Engineer: The target is a nucleotidyltransferase from Synechococcales: MELEELGLIQAFEFTHELSWLLIRDFLVDQGVAGISGSRDAVREAVVRQLLPQGDETVWMAMIRSRNLTSHPYNPAVAREIADLIVHRYGLAFQQLSGVMLERASSR

The starting binder is an antibody Fv: VH: EVKLEESGGGLVQPGGSMKLSCAASGFEFKYRAMDWVRQSPEKGLEWVAEIWNLGDITAIHYAESVKGRFTVSRDDSKSSVYLQMNSLRAEDTGIYYCSGGFLEYWGQGTLVTVSA VL: QVVLTQSPGIMSASPGEKVTITCSASSSVNYVYWFQQKPGTSPKLWIYSTSNLASGVPARFRGSGSGTSYSLTISRMEAEDAATYYCQQYSNNAYTFGGGTKLEIK

This is the structural model for those sequences.
Amino acid sequence: MELEELGLIQAFEFTHELSWLLIRDFLVDQGVAGISGSRDAVREAVVRQLLPQGDETVWMAMIRSRNLTSHPYNPAVAREIADLIVHRYGLAFQQLSGVMLERASSR
Amino acid sequence: EVKLEESGGGLVQPGGSMKLSCAASGFEFKYRAMDWVRQSPEKGLEWVAEIWNLGDITAIHYAESVKGRFTVSRDDSKSSVYLQMNSLRAEDTGIYYCSGGFLEYWGQGTLVTVSA
Amino acid sequence: QVVLTQSPGIMSASPGEKVTITCSASSSVNYVYWFQQKPGTSPKLWIYSTSNLASGVPARFRGSGSGTSYSLTISRMEAEDAATYYCQQYSNNAYTFGGGTKLEIK
Repeated sequence: MELEELGLIQAFEFTHELSWLLIRDFLVDQGVAGISGSRDAVREAVVRQLLPQGDETVWMAMIRSRNLTSHPYNPAVAREIADLIVHRYGLAFQQLSGVMLERASSR
Repeated sequence: EVKLEESGGGLVQPGGSMKLSCAASGFEFKYRAMDWVRQSPEKGLEWVAEIWNLGDITAIHYAESVKGRFTVSRDDSKSSVYLQMNSLRAEDTGIYYCSGGFLEYWGQGTLVTVSA
Repeated sequence: QVVLTQSPGIMSASPGEKVTITCSASSSVNYVYWFQQKPGTSPKLWIYSTSNLASGVPARFRGSGSGTSYSLTISRMEAEDAATYYCQQYSNNAYTFGGGTKLEIK
């Protein structure tokens, strides 16, 4: 149980890092300058409709969750983050993947 | 043991107001998403509202059928979640369940009847 | 919003029969959850993330599907399985449920 949660959290950390770097690289390719971190990338992605406006809260919560995972293990926090990954963050990653594939196909 | 106990239901006339409460125990309430789900013979199960917190971030969402009329809130010091229902309609009649952990835990429900 | 349509609405099965309940989505969803409800009780999470049995659920239950088409299967009907089953999904910041399938024992 705790080992499975830690593995899920590690997968989230990795996937979130890749996702915001993918968003940043896409925006840079579109000519956007000044992306200084994941918050900037998420906000600009919403403006350019790479992410739905309704998803901004979830992506900001991911940034908060990622920051919390850099602290010593807390079972209550880890369980909450694991629940968010399963019920919210995984869906957001899948939605981003679909948008990026669609945009790649239209080139 | 997780326990969710709803209260505050009853009979109310159309256009009236009612506030439901749900007391929670047996889990870390502060970190858990809490939802209201209602059930009627006509519509079956229907999600109503969700509230969850992560630090300074609060996410609140409503079903379209209740937006502008219902308000969900929570008090972490009392391990409680609330549903303020205004401008009630006959179609709001049903059993209102408090649910936690993304619909994993359910209370026994409280009956709301909206009838003239 | 995604509409989930369950079929059939009501069915009967004899002990030992295979039962299949379907849940069709109006647009593609990532996962479907199933709830079991018996009269006078609250719904219970039965199958999560399409195919995983919740704690205490008998191995005769199986969930499957993807995209717009999902199912709950009971390999051998037992009397205790008589209940109403609801499918559920989450998308666009909202949950939606199917209309339910009432499963009766013959």

Where does it sit?

Analyst: On a helical surface. I mark antibody residues HC or LC for heavy or light chain, leave target residues unmarked, and number each chain sequentially. Both the structures and the binding changes come from computation, not laboratory measurement.

HC Trp52, HC Leu54 and HC Ile57 cover a largely nonpolar patch around Ala61 and Leu84. Arg88 forms a salt bridge with HC Glu50 and hydrogen bonds with LC Tyr90 and LC Tyr95. HC Arg32 pairs with Asp83, and the light chain extends over Leu91 and Gln94.

Engineer: What happens with HC Arg32 to Leu and HC Ile57 to Tyr?

Analyst: Computed binding goes down sharply. The edits remove the charge that pairs with Asp83 and put a bulky ring where isoleucine meets Met60 and Ala61. No reliable placement emerges, so the new contacts are unknown.

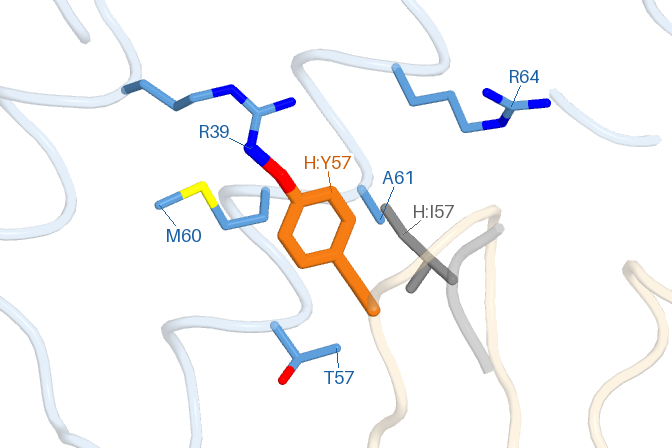
HC Ile57 to Tyr near Met60, Ala61 and Arg64, with the old side chain gray, the new one orange and target residues blue. In every panel, a dashed line is a polar contact in that particular model; some don't hold up in repeat predictions, and the text doesn't count them.

Engineer: And HC Arg32 to Asn alone?

Analyst: Predicted affinity decreases steeply. The complex is again uncertain, but short, neutral asparagine cannot reproduce the salt bridge to Asp83, which suggests the starting design depends on this arginine.

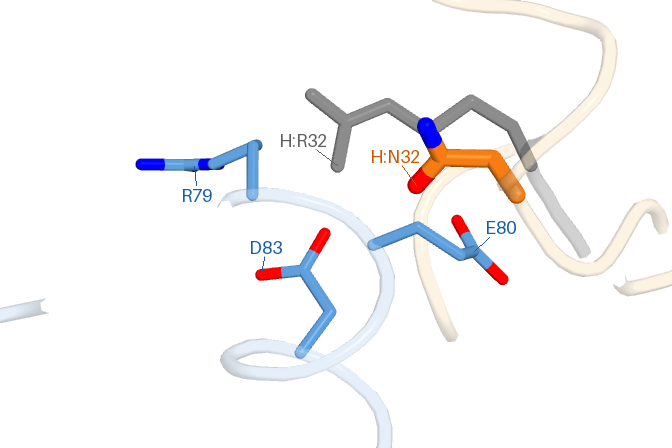
HC Arg32 to Asn, overlaid on the earlier pose beside Arg79, Glu80 and Asp83.

Engineer: How about LC Tyr90 to Glu?

Analyst: It is predicted to impair binding severely. Tyrosine hydrogen-bonds to Arg88 and rests against it and Leu91. Glutamate could in principle pair with arginine, but probably cannot replace the ring's packing. The variant has no dependable bound structure to confirm that.

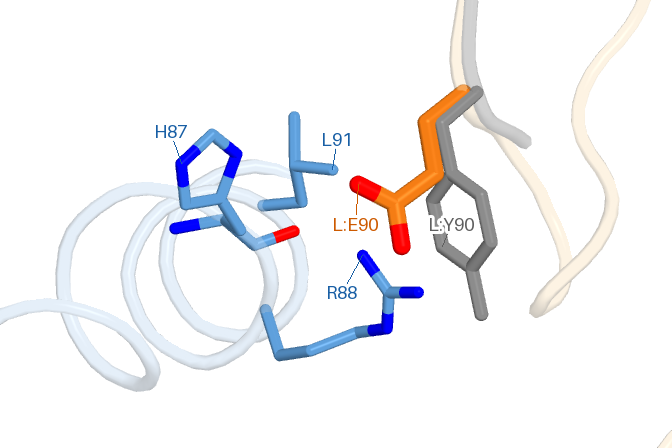
LC Tyr90 to Glu, overlaid on the earlier pose beside His87, Arg88 and Leu91.

Engineer: What does HC Asp56 to Phe do?

Analyst: It underperforms badly in silico, so the starting design remains the parent sequence. Aspartate only grazes Arg64, and phenylalanine's placement is uncertain. Losing a negative charge near arginine may matter, though so faint a contact hardly explains the drop.

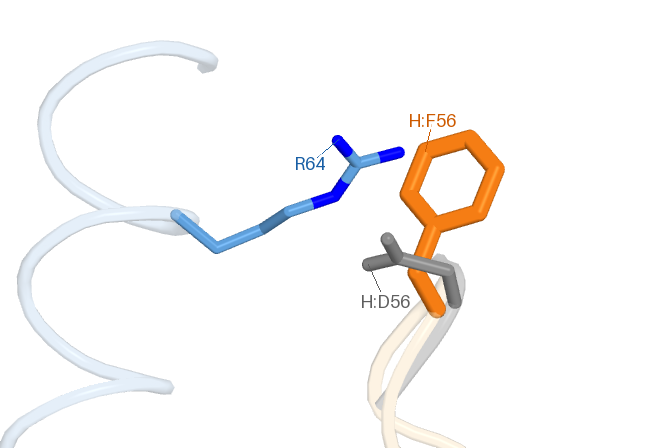
HC Asp56 to Phe, overlaid on the earlier pose beside Arg64.

Engineer: And LC Asn30 to Val?

Analyst: Computed binding goes up, and this variant becomes the parent sequence. Asparagine touches Leu91 and hydrogen-bonds to Gln94, whereas valine packs against both. A small nonpolar group apparently suits this spot beside leucine better than a polar amide. Elsewhere, HC Leu54 gains contact with Glu80.

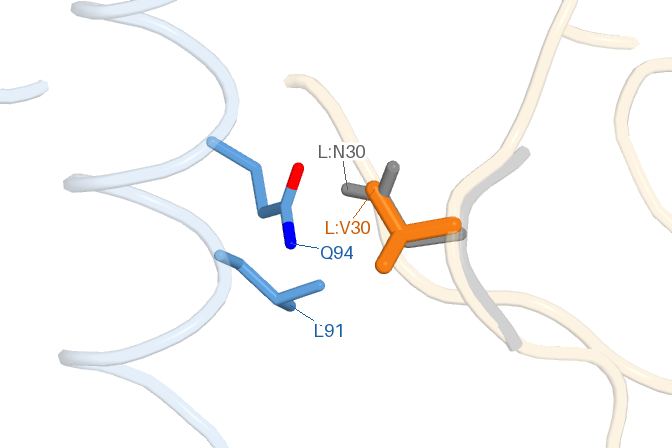
LC Asn30 to Val beside Leu91 and Gln94.

Engineer: What about HC Asn53 to Lys with HC Gly101 to Arg?

Analyst: Predicted affinity increases, and both edits carry forward. Glycine has no lasting target contact, while arginine reaches Asp83 and forms a salt bridge. HC position 53 only brushes Glu80 before and after. The new charge pair is the likelier cause, but neither edit is isolated.

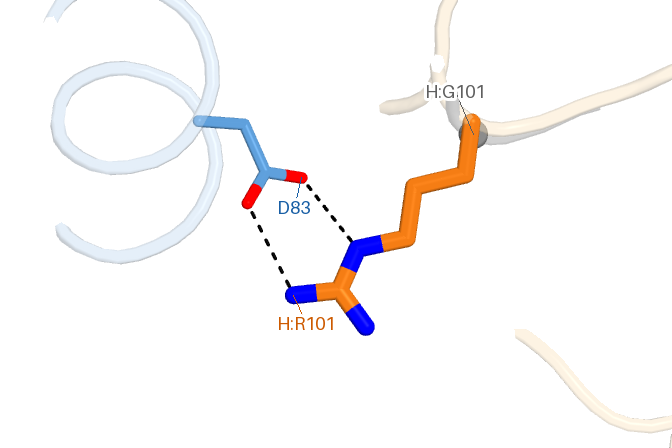
HC Gly101 to Arg beside Asp83.

Engineer: How do HC Lys30 to Glu and HC Leu54 to Ile fare?

Analyst: The pair is predicted to improve binding and joins the parent sequence. Lysine has no regular partner, whereas glutamate lightly touches Arg79, a plausible charge match. Isoleucine keeps Ala61, Leu68 and Leu84 but gives up Arg64, Ser65 and Glu80. HC Trp52 gains Val58 and Arg88, while HC Tyr31 leaves Ala76 and Val77. The nonpolar patch may fit better, though either edit could be responsible.

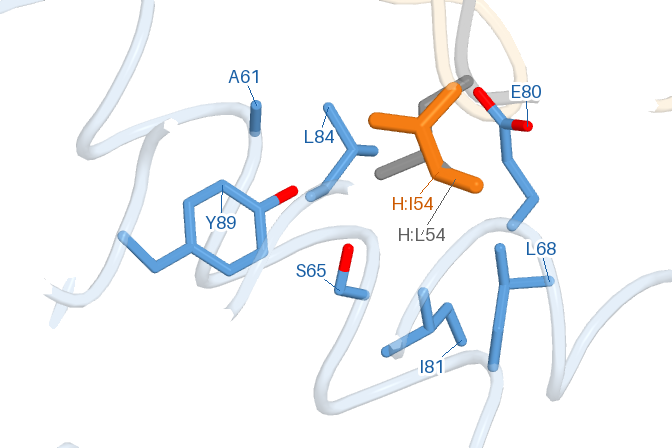
HC Leu54 to Ile among Ala61, Leu68 and Leu84.

Engineer: And HC Tyr31 to Thr with HC Ile57 to Val?

Analyst: Computed binding is essentially unchanged, and neither edit is kept. The tyrosine has no stable contact by now, and threonine merely skims Glu80. Valine meets Met60, Ala61 and Arg64 just as isoleucine does, so the extra methyl group seems dispensable.

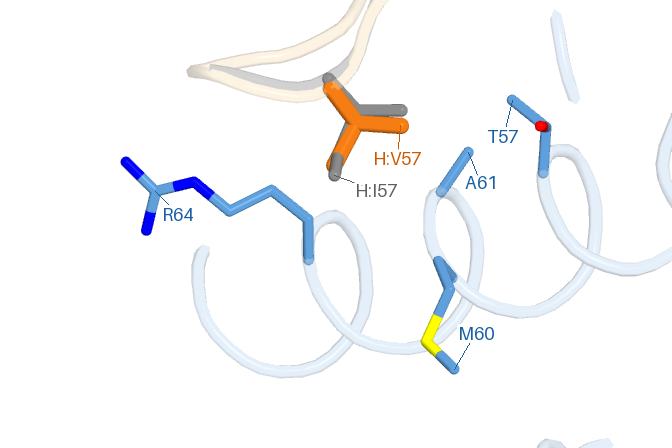
HC Ile57 to Val beside Met60, Ala61 and Arg64.

Engineer: What if HC Ile57 to Val comes with LC Tyr31 to Lys?

Analyst: Predicted affinity holds about level, so the parent sequence stays. Valine again preserves its contacts. Lysine trades tyrosine's faint touch on Leu91 for a hydrogen bond to the Val86 backbone, and HC Tyr31 regains Val77, with no evident net benefit.

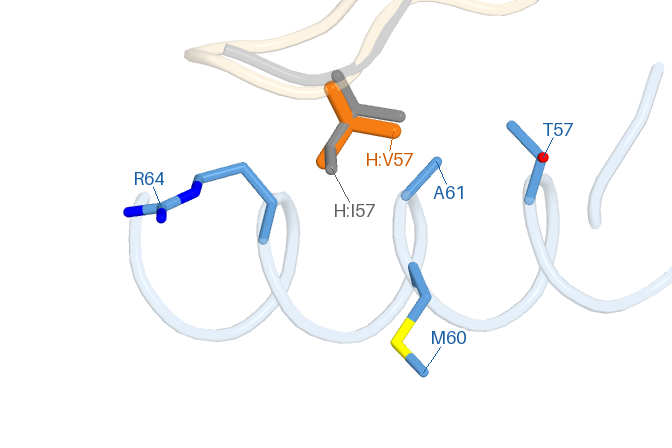
HC Ile57 to Val near Thr57, Met60, Ala61 and Arg64.

Engineer: What about HC Ile54 to Tyr and HC Ile57 to Trp?

Analyst: That variant underperforms by a wide margin in silico. Tyrosine adds Arg64 and a hydrogen bond to Ser65 but loses Leu68, and tryptophan keeps only Met60. HC Ala59 gains Thr57, but HC Trp52 leaves Arg88, HC Phe102 leaves Asp83, and a salt bridge now present between HC Asp56 and Arg64 breaks. Together, the rings probably crowd the loop out of position.

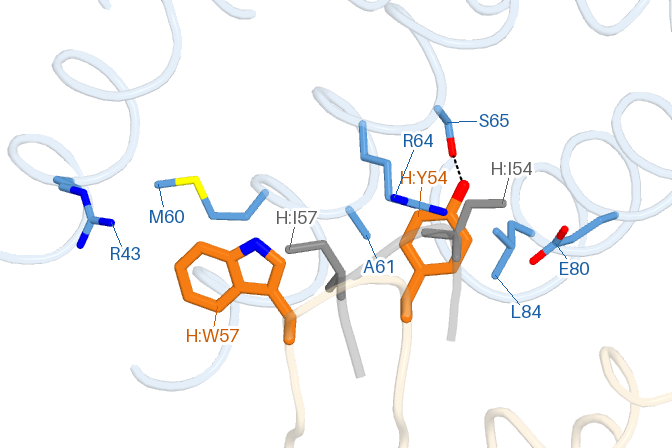
HC Ile54 to Tyr and HC Ile57 to Trp near Met60, Ala61, Arg64, Ser65 and Leu84.

Engineer: And HC Arg101 to Leu with LC Tyr90 to His?

Analyst: Computed binding goes down. Leucine loses the Asp83 salt bridge and finds no steady partner, while histidine retains tyrosine's contacts with Arg88 and Leu91. Polar contacts appear elsewhere, but HC Trp52 leaves Val58 and LC Tyr33 leaves His87. The missing bridge is a likely cause, although histidine may contribute.

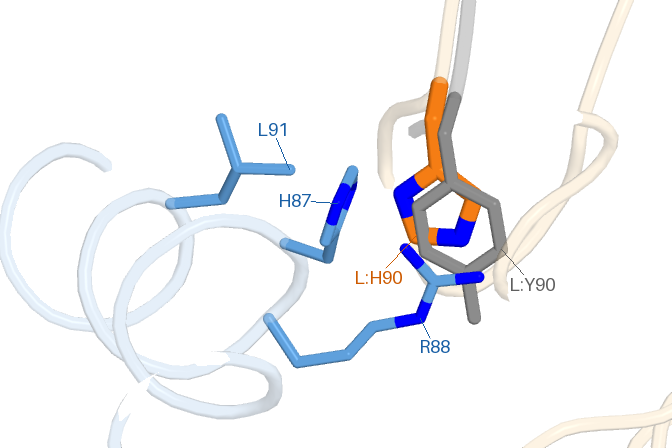
LC Tyr90 to His beside His87, Arg88 and Leu91.

Engineer: How about HC Glu50 to Ser with HC Ile54 to Val?

Analyst: Together they are predicted to impair binding. Serine scarcely reaches Arg88, where glutamate makes a salt bridge. Valine keeps Ala61 but exchanges Leu68 and Leu84 for Arg64 and Ser65. The lost charge, the lost nonpolar packing or both could explain it.

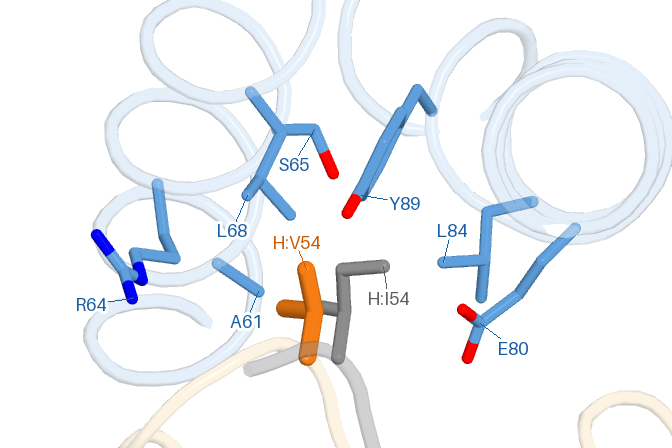
HC Ile54 to Val among Ala61, Arg64, Ser65, Leu68 and Leu84.

Engineer: What do HC Ala59 to Thr and LC Tyr95 to Arg do?

Analyst: Predicted affinity decreases. Threonine sits more fully against Thr57 than alanine does, but arginine replaces a hydrogen bond to Arg88 with a nearby positive charge. Repulsion plausibly unsettles the site: despite gains elsewhere, HC Trp52 loses Val58 and Arg88, and HC Ile57 loses Ala61.

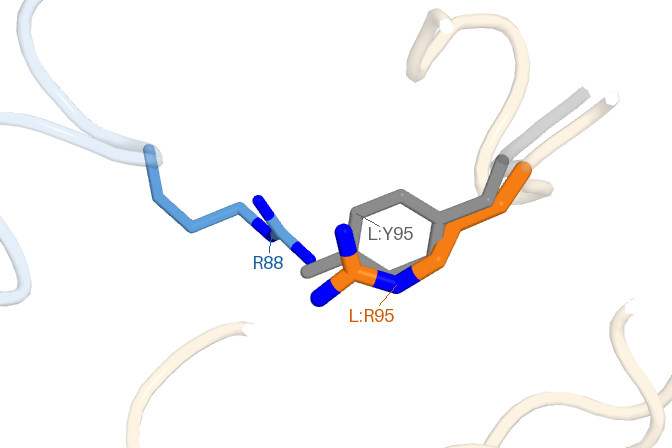
LC Tyr95 to Arg beside Arg88.

Engineer: And HC Thr58 to Val with LC Tyr31 to Lys?

Analyst: Computed binding stays about the same, and neither edit carries forward. HC position 58 hardly meets Thr57 with either side chain. Lysine again swaps a glancing Leu91 contact for the Val86 backbone hydrogen bond, which appears to add little.

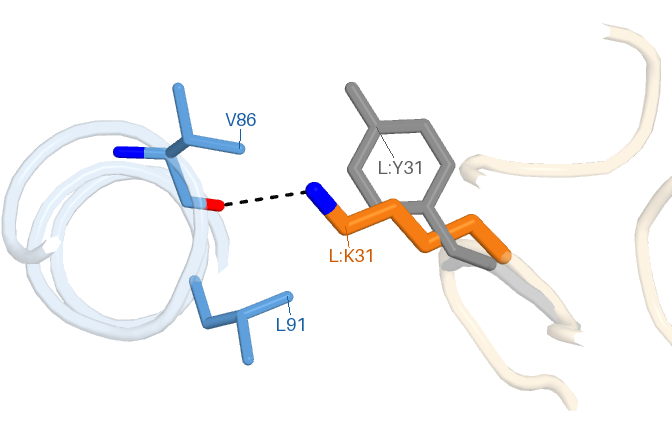
LC Tyr31 to Lys beside Val86 and Leu91.

Engineer: What about LC Tyr90 to Ser?

Analyst: It underperforms the parent sequence in silico. Serine loses Arg88 and only just reaches Leu91. HC His61 gains contact with Arg88, but HC Phe102 and LC Tyr95 lose theirs, and LC Asn93 drops its hydrogen bond to the Gly54 backbone. The ring seems to help organize its neighbors.

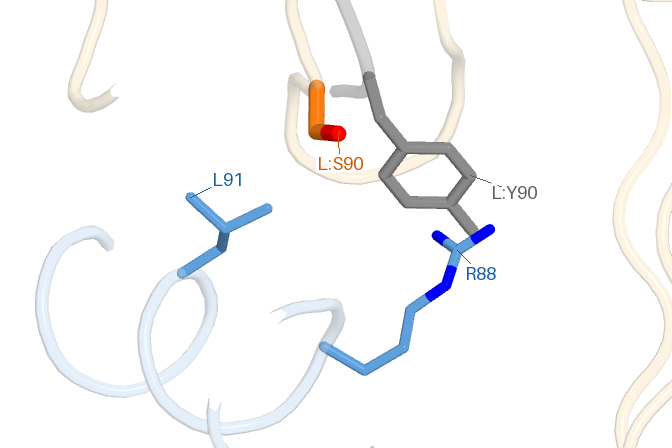
LC Tyr90 to Ser beside Arg88 and Leu91.

Engineer: Which design is best overall?

Analyst: The one combining LC Asn30 to Val, HC Asn53 to Lys, HC Gly101 to Arg, HC Lys30 to Glu and HC Leu54 to Ile. It far outperforms the start in silico, and its interface is confidently predicted: VH: EVKLEESGGGLVQPGGSMKLSCAASGFEFEYRAMDWVRQSPEKGLEWVAEIWKIGDITAIHYAESVKGRFTVSRDDSKSSVYLQMNSLRAEDTGIYYCSGRFLEYWGQGTLVTVSA VL: QVVLTQSPGIMSASPGEKVTITCSASSSVVYVYWFQQKPGTSPKLWIYSTSNLASGVPARFRGSGSGTSYSLTISRMEAEDAATYYCQQYSNNAYTFGGGTKLEIK

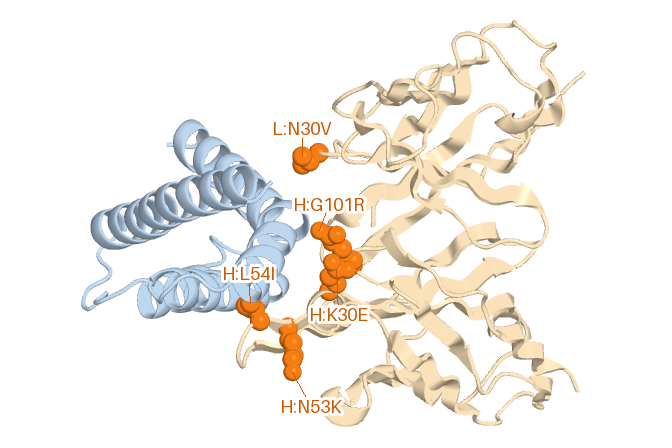
The final complex, with the target pale blue, the binder pale orange and the changed side chains as orange spheres.

Engineer: So what does this target want from a binder?

Analyst: The predictions favor surrounding Arg88 with an acid, HC Glu50, and aromatic side chains: HC Trp52 and HC Phe102 for packing, LC Tyr90 and LC Tyr95 for hydrogen bonds. They also favor opposite charges facing Asp83 and Arg64, supplied by HC Arg101 and HC Asp56. HC Arg32 looks worth keeping, although it ends up against Glu80.

Nonpolar surfaces appear to prefer modest branched side chains: isoleucine at HC 54 for Ala61, Leu68 and Leu84, isoleucine or valine at HC 57 for Met60, and valine at LC 30 for Leu91. HC 31, HC 58 and LC 31 seem more tolerant.

With the caveat that many edits come in pairs, the predictions argue against bulky rings at HC 54, HC 56 and HC 57, a positive charge beside Arg88, removing the ring at LC 90, and giving up the salt bridges.